Mutating a minibinder against futalosine hydrolase

The target is futalosine hydrolase from Chitinophaga.

Target sequence: MKVLVTAATQPEIKPLMSWLEQEVTIKGQIEVEVMVTGIGMFSTAYHLGKYFAKKQPDLAIQAGIAGSFQHSWPIGETVVIAQEVLGDLGVEDNDQYKDLFDIGLWNTDMPPFTHNYLPNTSPLGQHLRRAKGVTVNLVSGSAATIARLEEKYRPDIESMEGAAFHYCCLMENIPFLQLRTISNYVEVRDKSKWNIPLAVTNLNNTLLALLQEIK

Starting binder sequence: QPFLVIFRFIKDEDGNIIGPQALLIDNFDDIDEDLDEDDFVDFSVDDLDDDEFFDAFDDFYYGDD

Structure prediction before any mutation:
């Protein structure tokens, strides 16, 4: 069984790679490949595209840290992203943001979208909370941007790569899972609650447990 | 800097896992479906250079006053 694990950055996934190098007990015979794609949608889509042109994994897992719009969800919680949307791909028209579906450049249910979002239906990680993801090119730091995203998409989790991962896997018909561990809240910039070391630790422990369940 | 690492678990004749092998691919044009076991070389995850990104991330998180 081939599993692709992908992350935007090396620090997010280095603990898993260190474990894979040194630890030997995974049930059954699996081949694990780890890809660091670089930050953002275009780097993610480019490198996944080159990979999928030559390889077809049985499962792809994106792992990363992320911001939460849900202040009742604790820092360090790992969630599964059940759907993704593009939060800042659109136009500003009369001081209103309109996405490409609103203006008719993308039709409803145009592949790989369903009801204007990028779904995931993987049964893996059923014990983890399911979340709605929004992908942005500019991490939200103003009250106006946050309110717009909340009003339009009602997201739970913000990332810079998630929609690209969903898009590429859906286009290639690859089973997939996106894992995000909350490192911060999406709010007007307040670093006092950020905990990246905890989020990276919990992300990698959860990912390791999932890999041990896969056969 | 994007890269790909391939991990494979090596089994002995009795099916016991005796270690992983790892291969670093840092040029995505070099991805090949049919890698031979002899193509794998000594590689350590500790040899990956992660200091520049992590230092920048720490400076943003901890160092901006």
């Amino acid at each position: 069984m081939k599993v692709l694990v992908t992350a935007a950055t090396q620090p997010e996934i280095k603990p898993l790679m260190s474990w894979l190098e040194q630890e030997v007990t995974i049930k059954g015979q699996i081949e694990v490949e780890v890809m660091v794609t670089g930050i953002g949608m275009f780097s993610t889509a480019y490198h996944l595209g080159k990979y999928f042109a030559k390889k077809q994994p049985d499962l792809a897992i994106q792992a990363g840290i992320a911001g939460s719009f849900q202040h009742s969800w604790p820092i360090g919680e790992t969630v599964v992203i059940a759907q993704e949307v593009l939060g800042d791909l659109g136009v500003e028209d009369n001081d209103q943001y309109k996405d490409l579906f609103d203006i008719g450049l993308w039709n409803t249910d145009m592949p790989p979208f369903t009801h204007n979002y990028l779904p995931n239906t993987s049964p893996l990680g059923q014990h983890l909370r399911r979340a709605k993801g929004v992908t942005v090119n500019l991490v939200s730091g103003s009250a106006a941007t946050i309110a717009r995203l909340e009003e339009k998409y009602r997201p739970d989790i913000e990332s810079m790569e998630g929609a690209a991962f969903h898009y590429c896997c859906l286009m290639e018909n690859i089973p997939f899972l996106q894992l995000r561990t909350i490192s911060n809240y999406v709010e007007v910039r307040d670093k006092s609650k950020w905990n990246i070391p905890l989020a990276v630790t919990n992300l990698n422990n959860t990912l390791l447990a999932l890999l041990q369940e896969i056969k | 800097q994007p890269f790909l690492v391939i991990f494979r678990f090596i089994k002995d004749e009795d099916g016991n896992i005796i270690g992983p092998q790892a291969l670093l691919i840092d040029n995505f044009d070099d991805i090949d479906e049919d890698l031979d076991e002899d193509d794998f070389v000594d590689f350590s995850v500790d040899d990956l250079d992660d200091d520049e990104f992590f230092d920048a991330f720490d400076d943003f998180y901890y160092g901006d006053d």

All structures and effects described here are computational predictions, and none has been confirmed by experiment.

1. What does Phe3→Thr/Phe28→Tyr/Asp32→Asn do to the starting binder, where Phe3 lies against target Gln10, Met17 and Val36, Phe28 against target Met35, His47 and Lys50, and Asp32 grazes target Lys55? Result: Computed binding goes down, and the starting design remains the incumbent. The mutant cannot be placed reliably on the target. Losing the ring at position 3 may be costly, though the mutations cannot be judged separately.

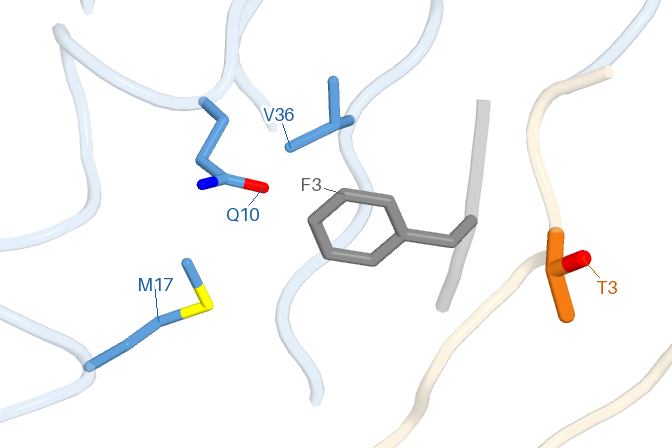
Phe3→Thr overlaid on the earlier pose near target Gln10, Met17 and Val36, with the old side chain gray, the new one orange and target residues blue. Here and below, any dashes link polar atoms that lie close in one sampled model; the text goes by what most predictions agree on, which may be fewer bonds.

2. Binder Ile6 rests on target Glu33, Asp49 skims target Gln10, Phe53 covers target Thr9, Pro11 and Ile39, and Tyr61 meets target Trp194 and Ile196. What follows from Ile6→Leu/Asp49→Tyr/Phe53→Val/Tyr61→Phe? Result: The set is predicted to be neutral and is not kept. Leu6 and Phe61 retain the old partners, Val53 keeps only target Pro11, and Tyr49 leans on target Lys14, which loses its salt bridge to binder Asp50. The ring at position 61 seems to matter more than its hydroxyl.

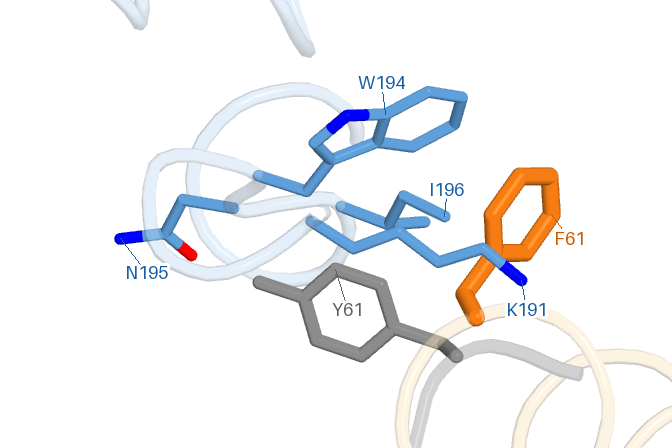
Tyr61→Phe beside target Lys191, Trp194, Asn195 and Ile196.

3. Binder Val5 touches target Met17 and pairs with the backbone of target Val34. In a binder loop, Phe43 grazes target Glu21, Val45 meets target Lys14, Met17 and Glu21, and Asp50 contacts target Gln10 and Lys14. How does Val5→His/Phe43→Arg/Val45→Arg/Asp50→Glu fare? Result: It is predicted to destabilize the complex, so the incumbent stays. No dependable binding arrangement emerges. Larger polar side chains may fit poorly where the valines meet nonpolar target Met17.

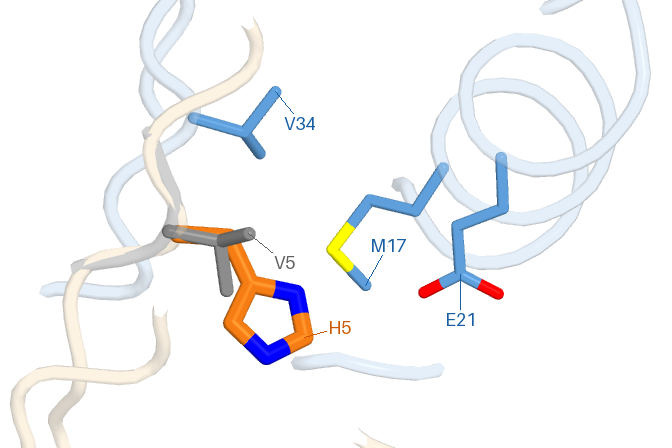
Val5→His with target Met17, Glu21 and Val34.

4. Binder Leu4 lies on target Met35 and Tyr51, Phe60 contacts target Arg189 and Lys191, and Val5 and Asp50 sit as just described. What about Leu4→Lys/Val5→His/Asp50→Glu/Phe60→Tyr? Result: This mutant is predicted to be deleterious and is dropped. Its position on the target is uncertain. Polar replacements in the binder's first strand may disturb its pairing with the target, but Asp50→Glu, also present in the previous mutant, cannot be excluded.

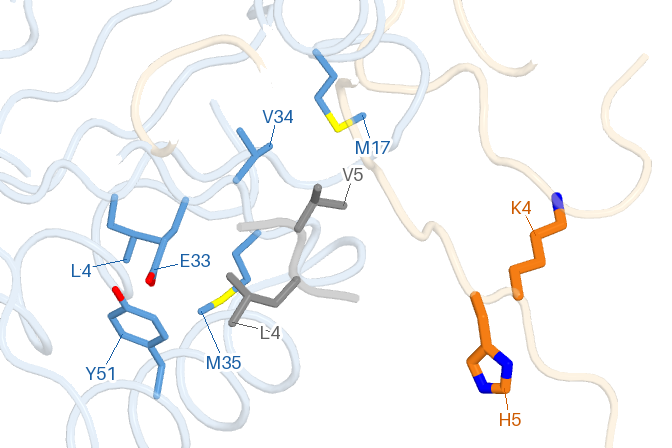
Val5→His and Leu4→Lys overlaid on the earlier pose, near target Met17, Val34, Met35 and Tyr51.

5. Binder Phe3 contacts target Gln10, Met17 and Val36, while in the binder's helix Phe54 rests on target Pro11 and Asp58 has no lasting partner. What is the effect of Phe3→Tyr/Phe54→Asp/Asp58→Tyr? Result: Computed binding goes up, and this mutant becomes the incumbent. Tyr3 hydrogen-bonds to target Gln10 and keeps its other partners. Asp54 largely lets go of target Pro11, but Tyr58 reaches target Pro11 and Ile196, and binder Phe57 settles on target Thr9 and Pro11. The new hydrogen bonding and helix packing may together outweigh a lost salt bridge between binder Asp50 and target Lys14.

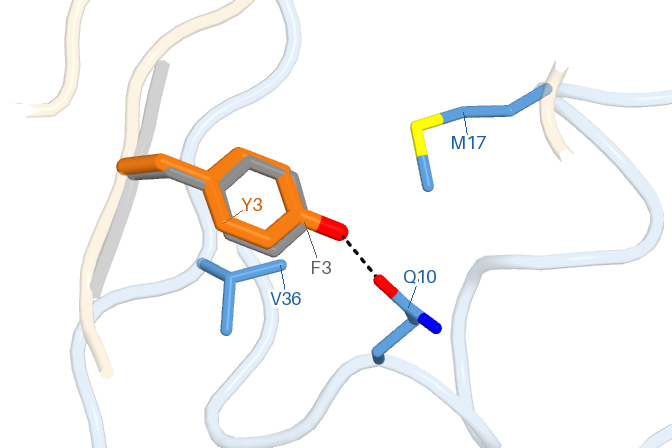
Phe3→Tyr among target Gln10, Met17 and Val36.

6. Does Phe9→Val matter, at a first-strand position where the binder's ring leans on target Ile26? Result: Computed binding is about unchanged, and the incumbent stands. Val9 contacts target Val24 and Lys27 instead, which suggests that this target loop does not need an aromatic partner.

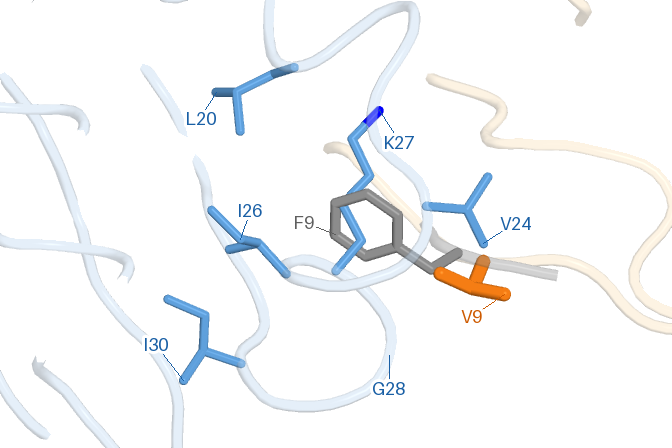
Phe9→Val near target Val24, Ile26 and Lys27.

7. What does Phe43→Arg do alone, given that this binder loop residue only brushes target Met17 and Glu21? Result: The mutation is predicted to be deleterious and is discarded. Arg43 forms no salt bridge with target Glu21, binder Asp46 comes close to that same acid, and binder Tyr58 leaves target Pro11. Charge repulsion in a shifted loop may contribute.

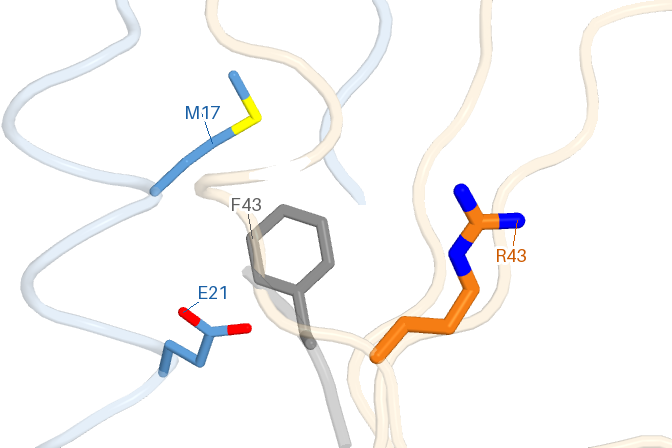
Phe43→Arg with target Met17 and Glu21.

8. Binder loop residues Asp32, Leu35 and Glu37 have no consistent target contact, while helix residue Phe53 sits on target Thr9 and Pro11. How does Asp32→Lys/Leu35→Tyr/Glu37→Asp/Phe53→Ala compare? Result: It is predicted to stabilize the complex, and all four mutations carry forward. Lys32 and Tyr35 merely graze target Lys55, Asp37 and Ala53 hold no target partner, and binder Tyr58 loses target Pro11. These contacts do not explain the gain, although the ring at position 53 appears dispensable.

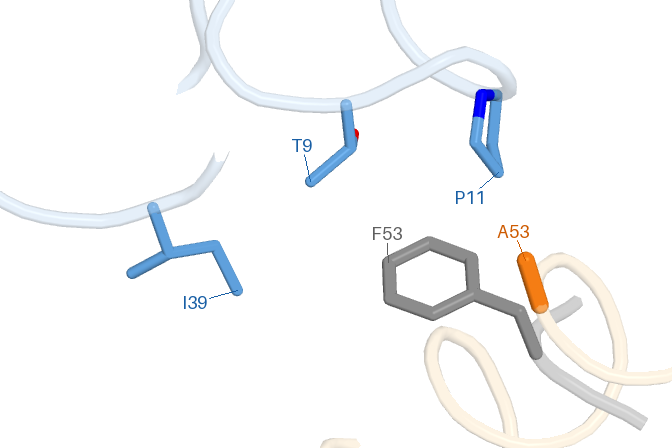
Phe53→Ala with target Thr9, Pro11 and Ile39.

9. What happens when Tyr61→Trp enlarges the binder ring that lies against target Trp194 and Ile196? Result: The change is predicted to be neutral, so Tyr61 stays. Trp61 has the same partners, as Phe61 did earlier, so this nonpolar patch appears to accept aromatic rings of different sizes.

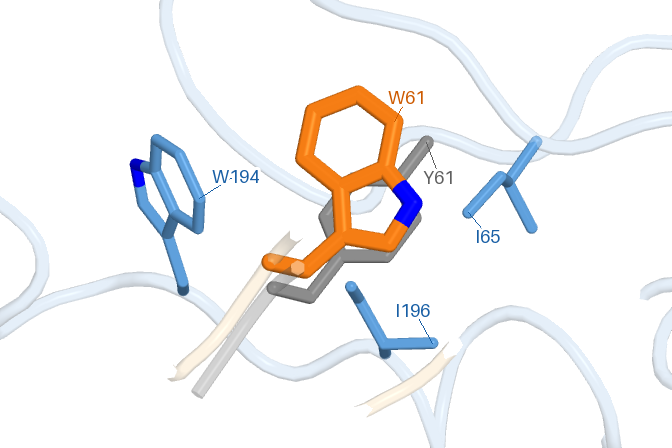
Tyr61→Trp beside target Ile65, Trp194 and Ile196.

10. Binder Leu4 contacts target Met35 and Tyr51, Asp29 forms a salt bridge with target Lys50, and Glu33 skims target Lys54 and Lys55. What comes of Leu4→Phe/Asp29→Asn/Glu33→Asp? Result: Computed binding goes down, leaving the incumbent in place. Phe4 additionally reaches target Glu33 and Lys55, binder Asp33 stays peripheral, and Asn29 makes a hydrogen bond to target Lys50 in place of the salt bridge. The lost charge pair is a plausible cause, as is crowding by the ring.

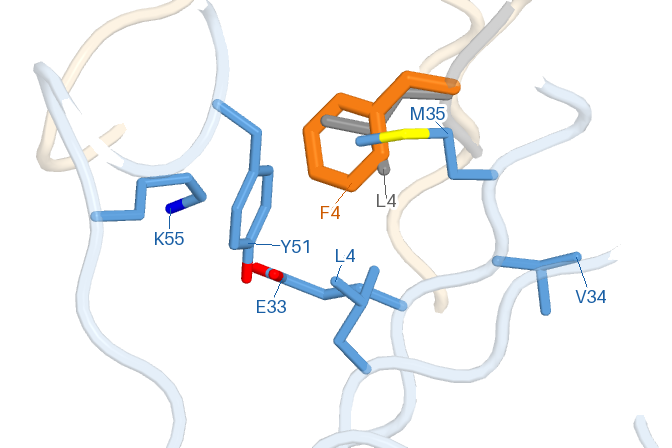
Leu4→Phe among target Glu33, Met35, Tyr51 and Lys55.

11. In the incumbent, Phe9 makes only glancing contact with target Leu20, Val24, Ile26 and Ile30. What does Phe9→Asp bring? Result: It is predicted to be beneficial and joins the incumbent. Asp9 lies against target Val24 and Lys27 and hydrogen-bonds to the backbone of target Gly28, while binder Glu33 gains a backbone hydrogen bond to target Lys55. A short carboxylate probably suits this loop because it can accept a hydrogen bond, which the side chains of phenylalanine and valine cannot.

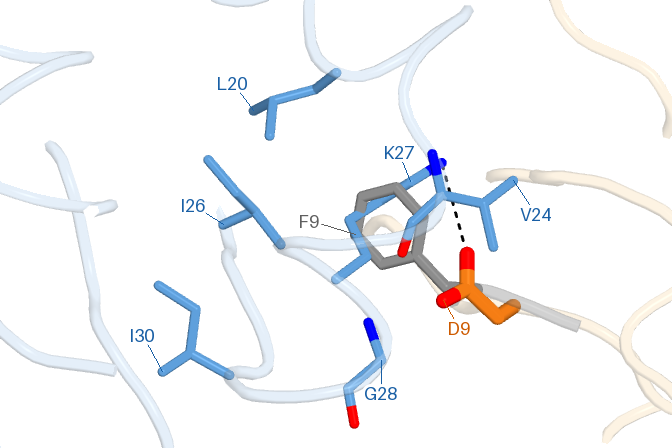
Phe9→Asp near target Val24, Ile26, Lys27 and Gly28.

12. Gln21, on the binder's second strand, has no regular contact with the target. How does Gln21→Lys turn out? Result: Computed binding goes up, making this mutant the incumbent. Lys21 also has no steady partner on the target, so contacts offer no explanation. A positive charge might ease repulsion within this very acidic binder.

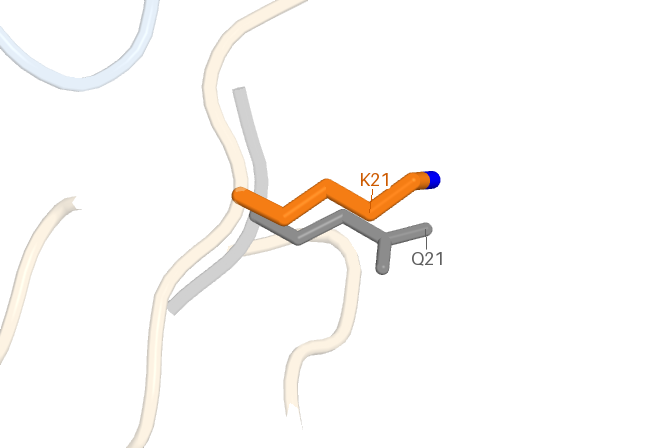
Gln21→Lys, with no target residue close enough to draw.

13. The binder's terminal Asp65 makes a salt bridge with target Arg189 and rests on target Lys191. What if Asp65→Glu lengthens it? Result: Computed binding holds roughly level, and Asp65 is retained. Glu65 loses the bridge and only brushes target Lys191, suggesting that this terminal charge pair contributes little.

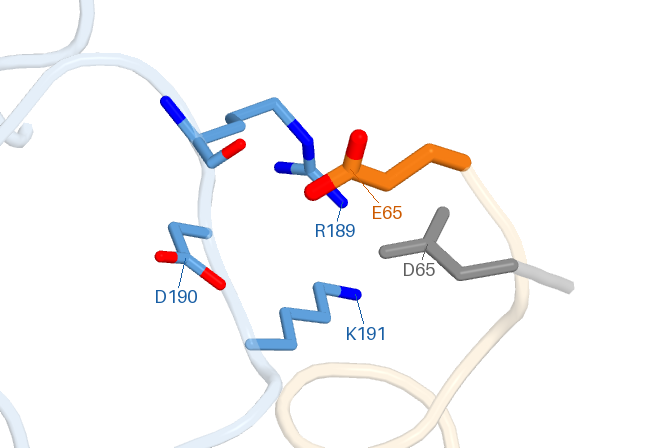
Asp65→Glu beside target Arg189, Asp190 and Lys191.

14. And what of Asp49→Glu, where the binder's loop aspartate now hydrogen-bonds to target Gln10 and forms a salt bridge with target Lys14? Result: This is predicted to be neutral and is not adopted. Glu49 gives up both bonds, binder Phe57 leaves target Thr9, and binder Phe60 gains a backbone hydrogen bond to target Lys191. Either the changes offset each other or the lost contacts are worth little.

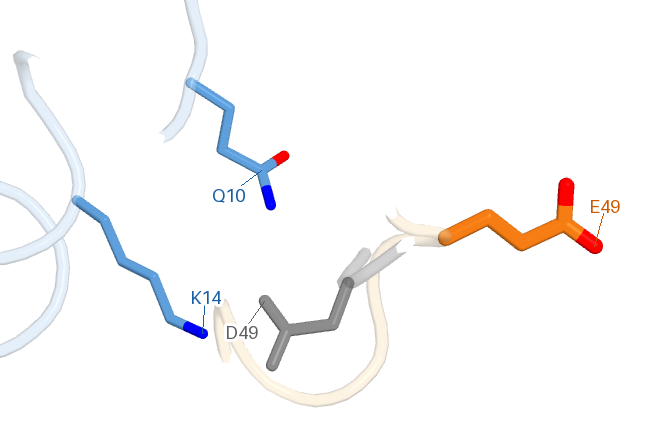
Asp49→Glu with target Gln10 and Lys14.

15. Binder Arg8 forms a salt bridge with target Glu31, Phe28 lies on target Met35, His47 and Lys50, and Phe57 spans target Thr9, Pro11, Glu12 and Ile196. What does Arg8→Leu/Phe28→Tyr/Phe57→Leu do? Result: Computed binding goes down sharply, and the mutant is rejected. Leu8 touches target Glu31 without a charge pair, Tyr28 hydrogen-bonds to target His47 but leaves target Met35, and Leu57 keeps only target Pro11. Binder Asp29 also loses its bridge to target Lys50. Weakening several separate patches at once may explain the size of the drop.

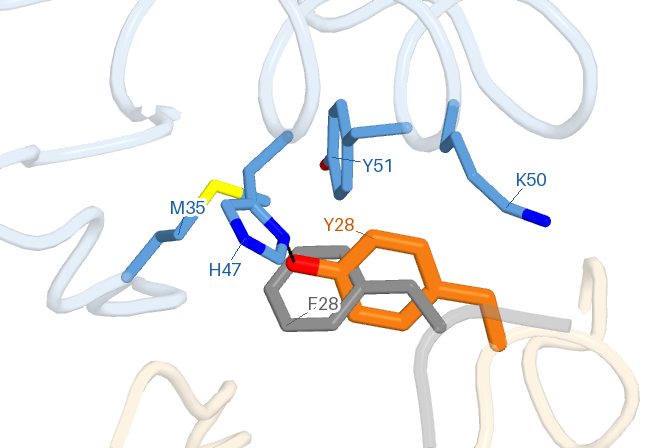
Phe28→Tyr among target Met35, His47, Lys50 and Tyr51.

16. Binder Pro2 sits against target Thr37 and His47, Ile17 against target Val24, and Phe28 in the patch just described. How does Pro2→Ser/Ile17→Ser/Phe28→Trp perform? Result: It is predicted to destabilize the complex and is set aside. Ser2 and Trp28 keep the old partners, and Ser2 adds a hydrogen bond to target His47, but Ser17 loses target Val24. That missing nonpolar contact, the loss of proline's rigidity or tryptophan's bulk could each be responsible.

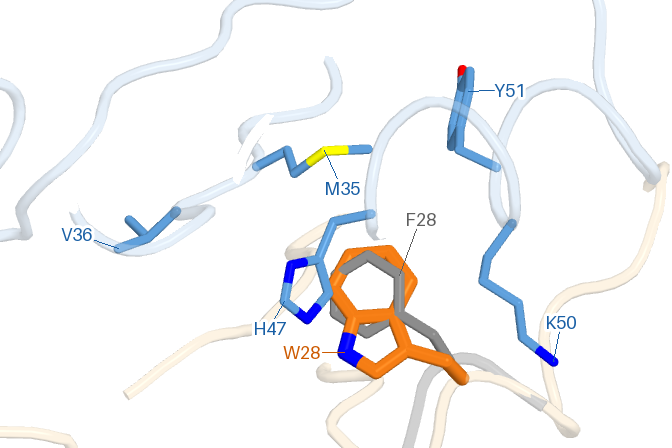
Phe28→Trp among target Met35, His47 and Lys50.

17. Pro20, on the binder's second strand, meets target Glu21 and Gln22. What is the effect of Pro20→Ile? Result: The mutation is predicted to be deleterious, so proline stays. Ile20 keeps target Glu21 and trades target Gln22 for Val24, while binder Glu33 loses its backbone hydrogen bond to target Lys55. Proline's compact ring may help seat the binder against the target helix.

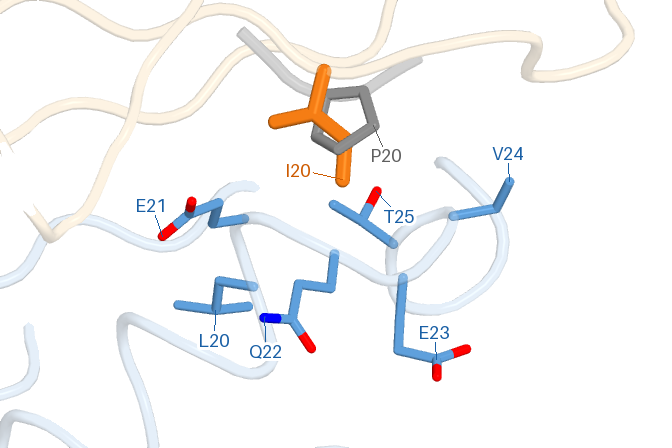
Pro20→Ile near target Glu21, Gln22 and Val24.

18. What happens when Arg8→Phe alone replaces the binder's salt-bridge partner for target Glu31? Result: Computed binding goes down, and the incumbent is kept. Phe8 finds no lasting target contact, and among other shifts binder Asp46 loses a salt bridge to target Lys14. Together with the earlier Leu8 mutant, this suggests that a positive charge is useful here.

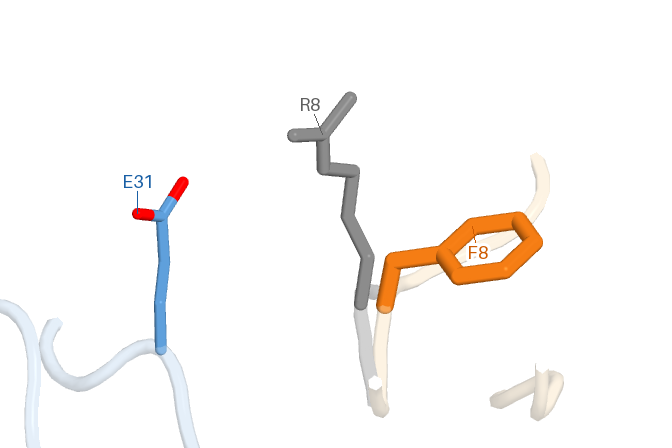
Arg8→Phe beside target Glu31.

The best design overall is mutant 12, whose computed binding is far above that of the start. It carries Phe3→Tyr/Phe9→Asp/Gln21→Lys/Asp32→Lys/Leu35→Tyr/Glu37→Asp/Phe53→Ala/Phe54→Asp/Asp58→Tyr, and its interface is predicted with confidence.

Final binder sequence: QPYLVIFRDIKDEDGNIIGPKALLIDNFDDIKEDYDDDDFVDFSVDDLDDDEADDAFYDFYYGDD

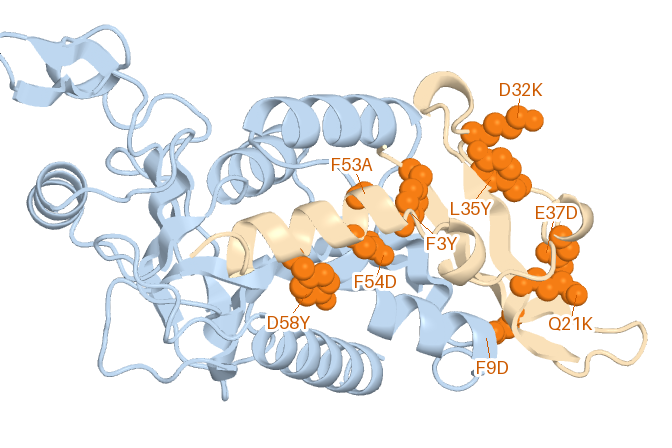
The whole final complex, with the target pale blue, the binder pale orange and side chains that differ from the start as orange spheres.

What does this target want from a binder? The predictions favor a strand whose positions 3, 5 and 7 pair backbone to backbone with target Val36, Val34 and Val32. Its side chains are mostly nonpolar: Tyr3 and Phe7 cover target Met17, with Tyr3 also bonding to target Gln10, and Leu4 meets target Met35 and Tyr51. At the strand's end, they favor a positive residue at 8 opposite target Glu31 and a short acid at 9, although Asp9 retains only its contact with target Val24 in the final model.

Around the strand, the favored binder keeps Pro20 against the target helix, Phe43 in its loop, and Phe28 and Asp29 by target Lys50. Its own helix places Phe57 across target Pro11 and Ile196 and an aromatic ring at 61 on target Trp194. Support for positions 3, 4, 5, 28, 29 and 57 comes only from contacts and combined mutations, and position 7 is untested.

The predictions argue against hydrophobic replacements for Arg8, isoleucine at 20 and arginine at 43, and more tentatively against polar residues at 4, 5, 17 and 45 or smaller ones at 3 and 57. Enlarging the ring at 61 or lengthening the acids at 49 and 65 brings no predicted gain.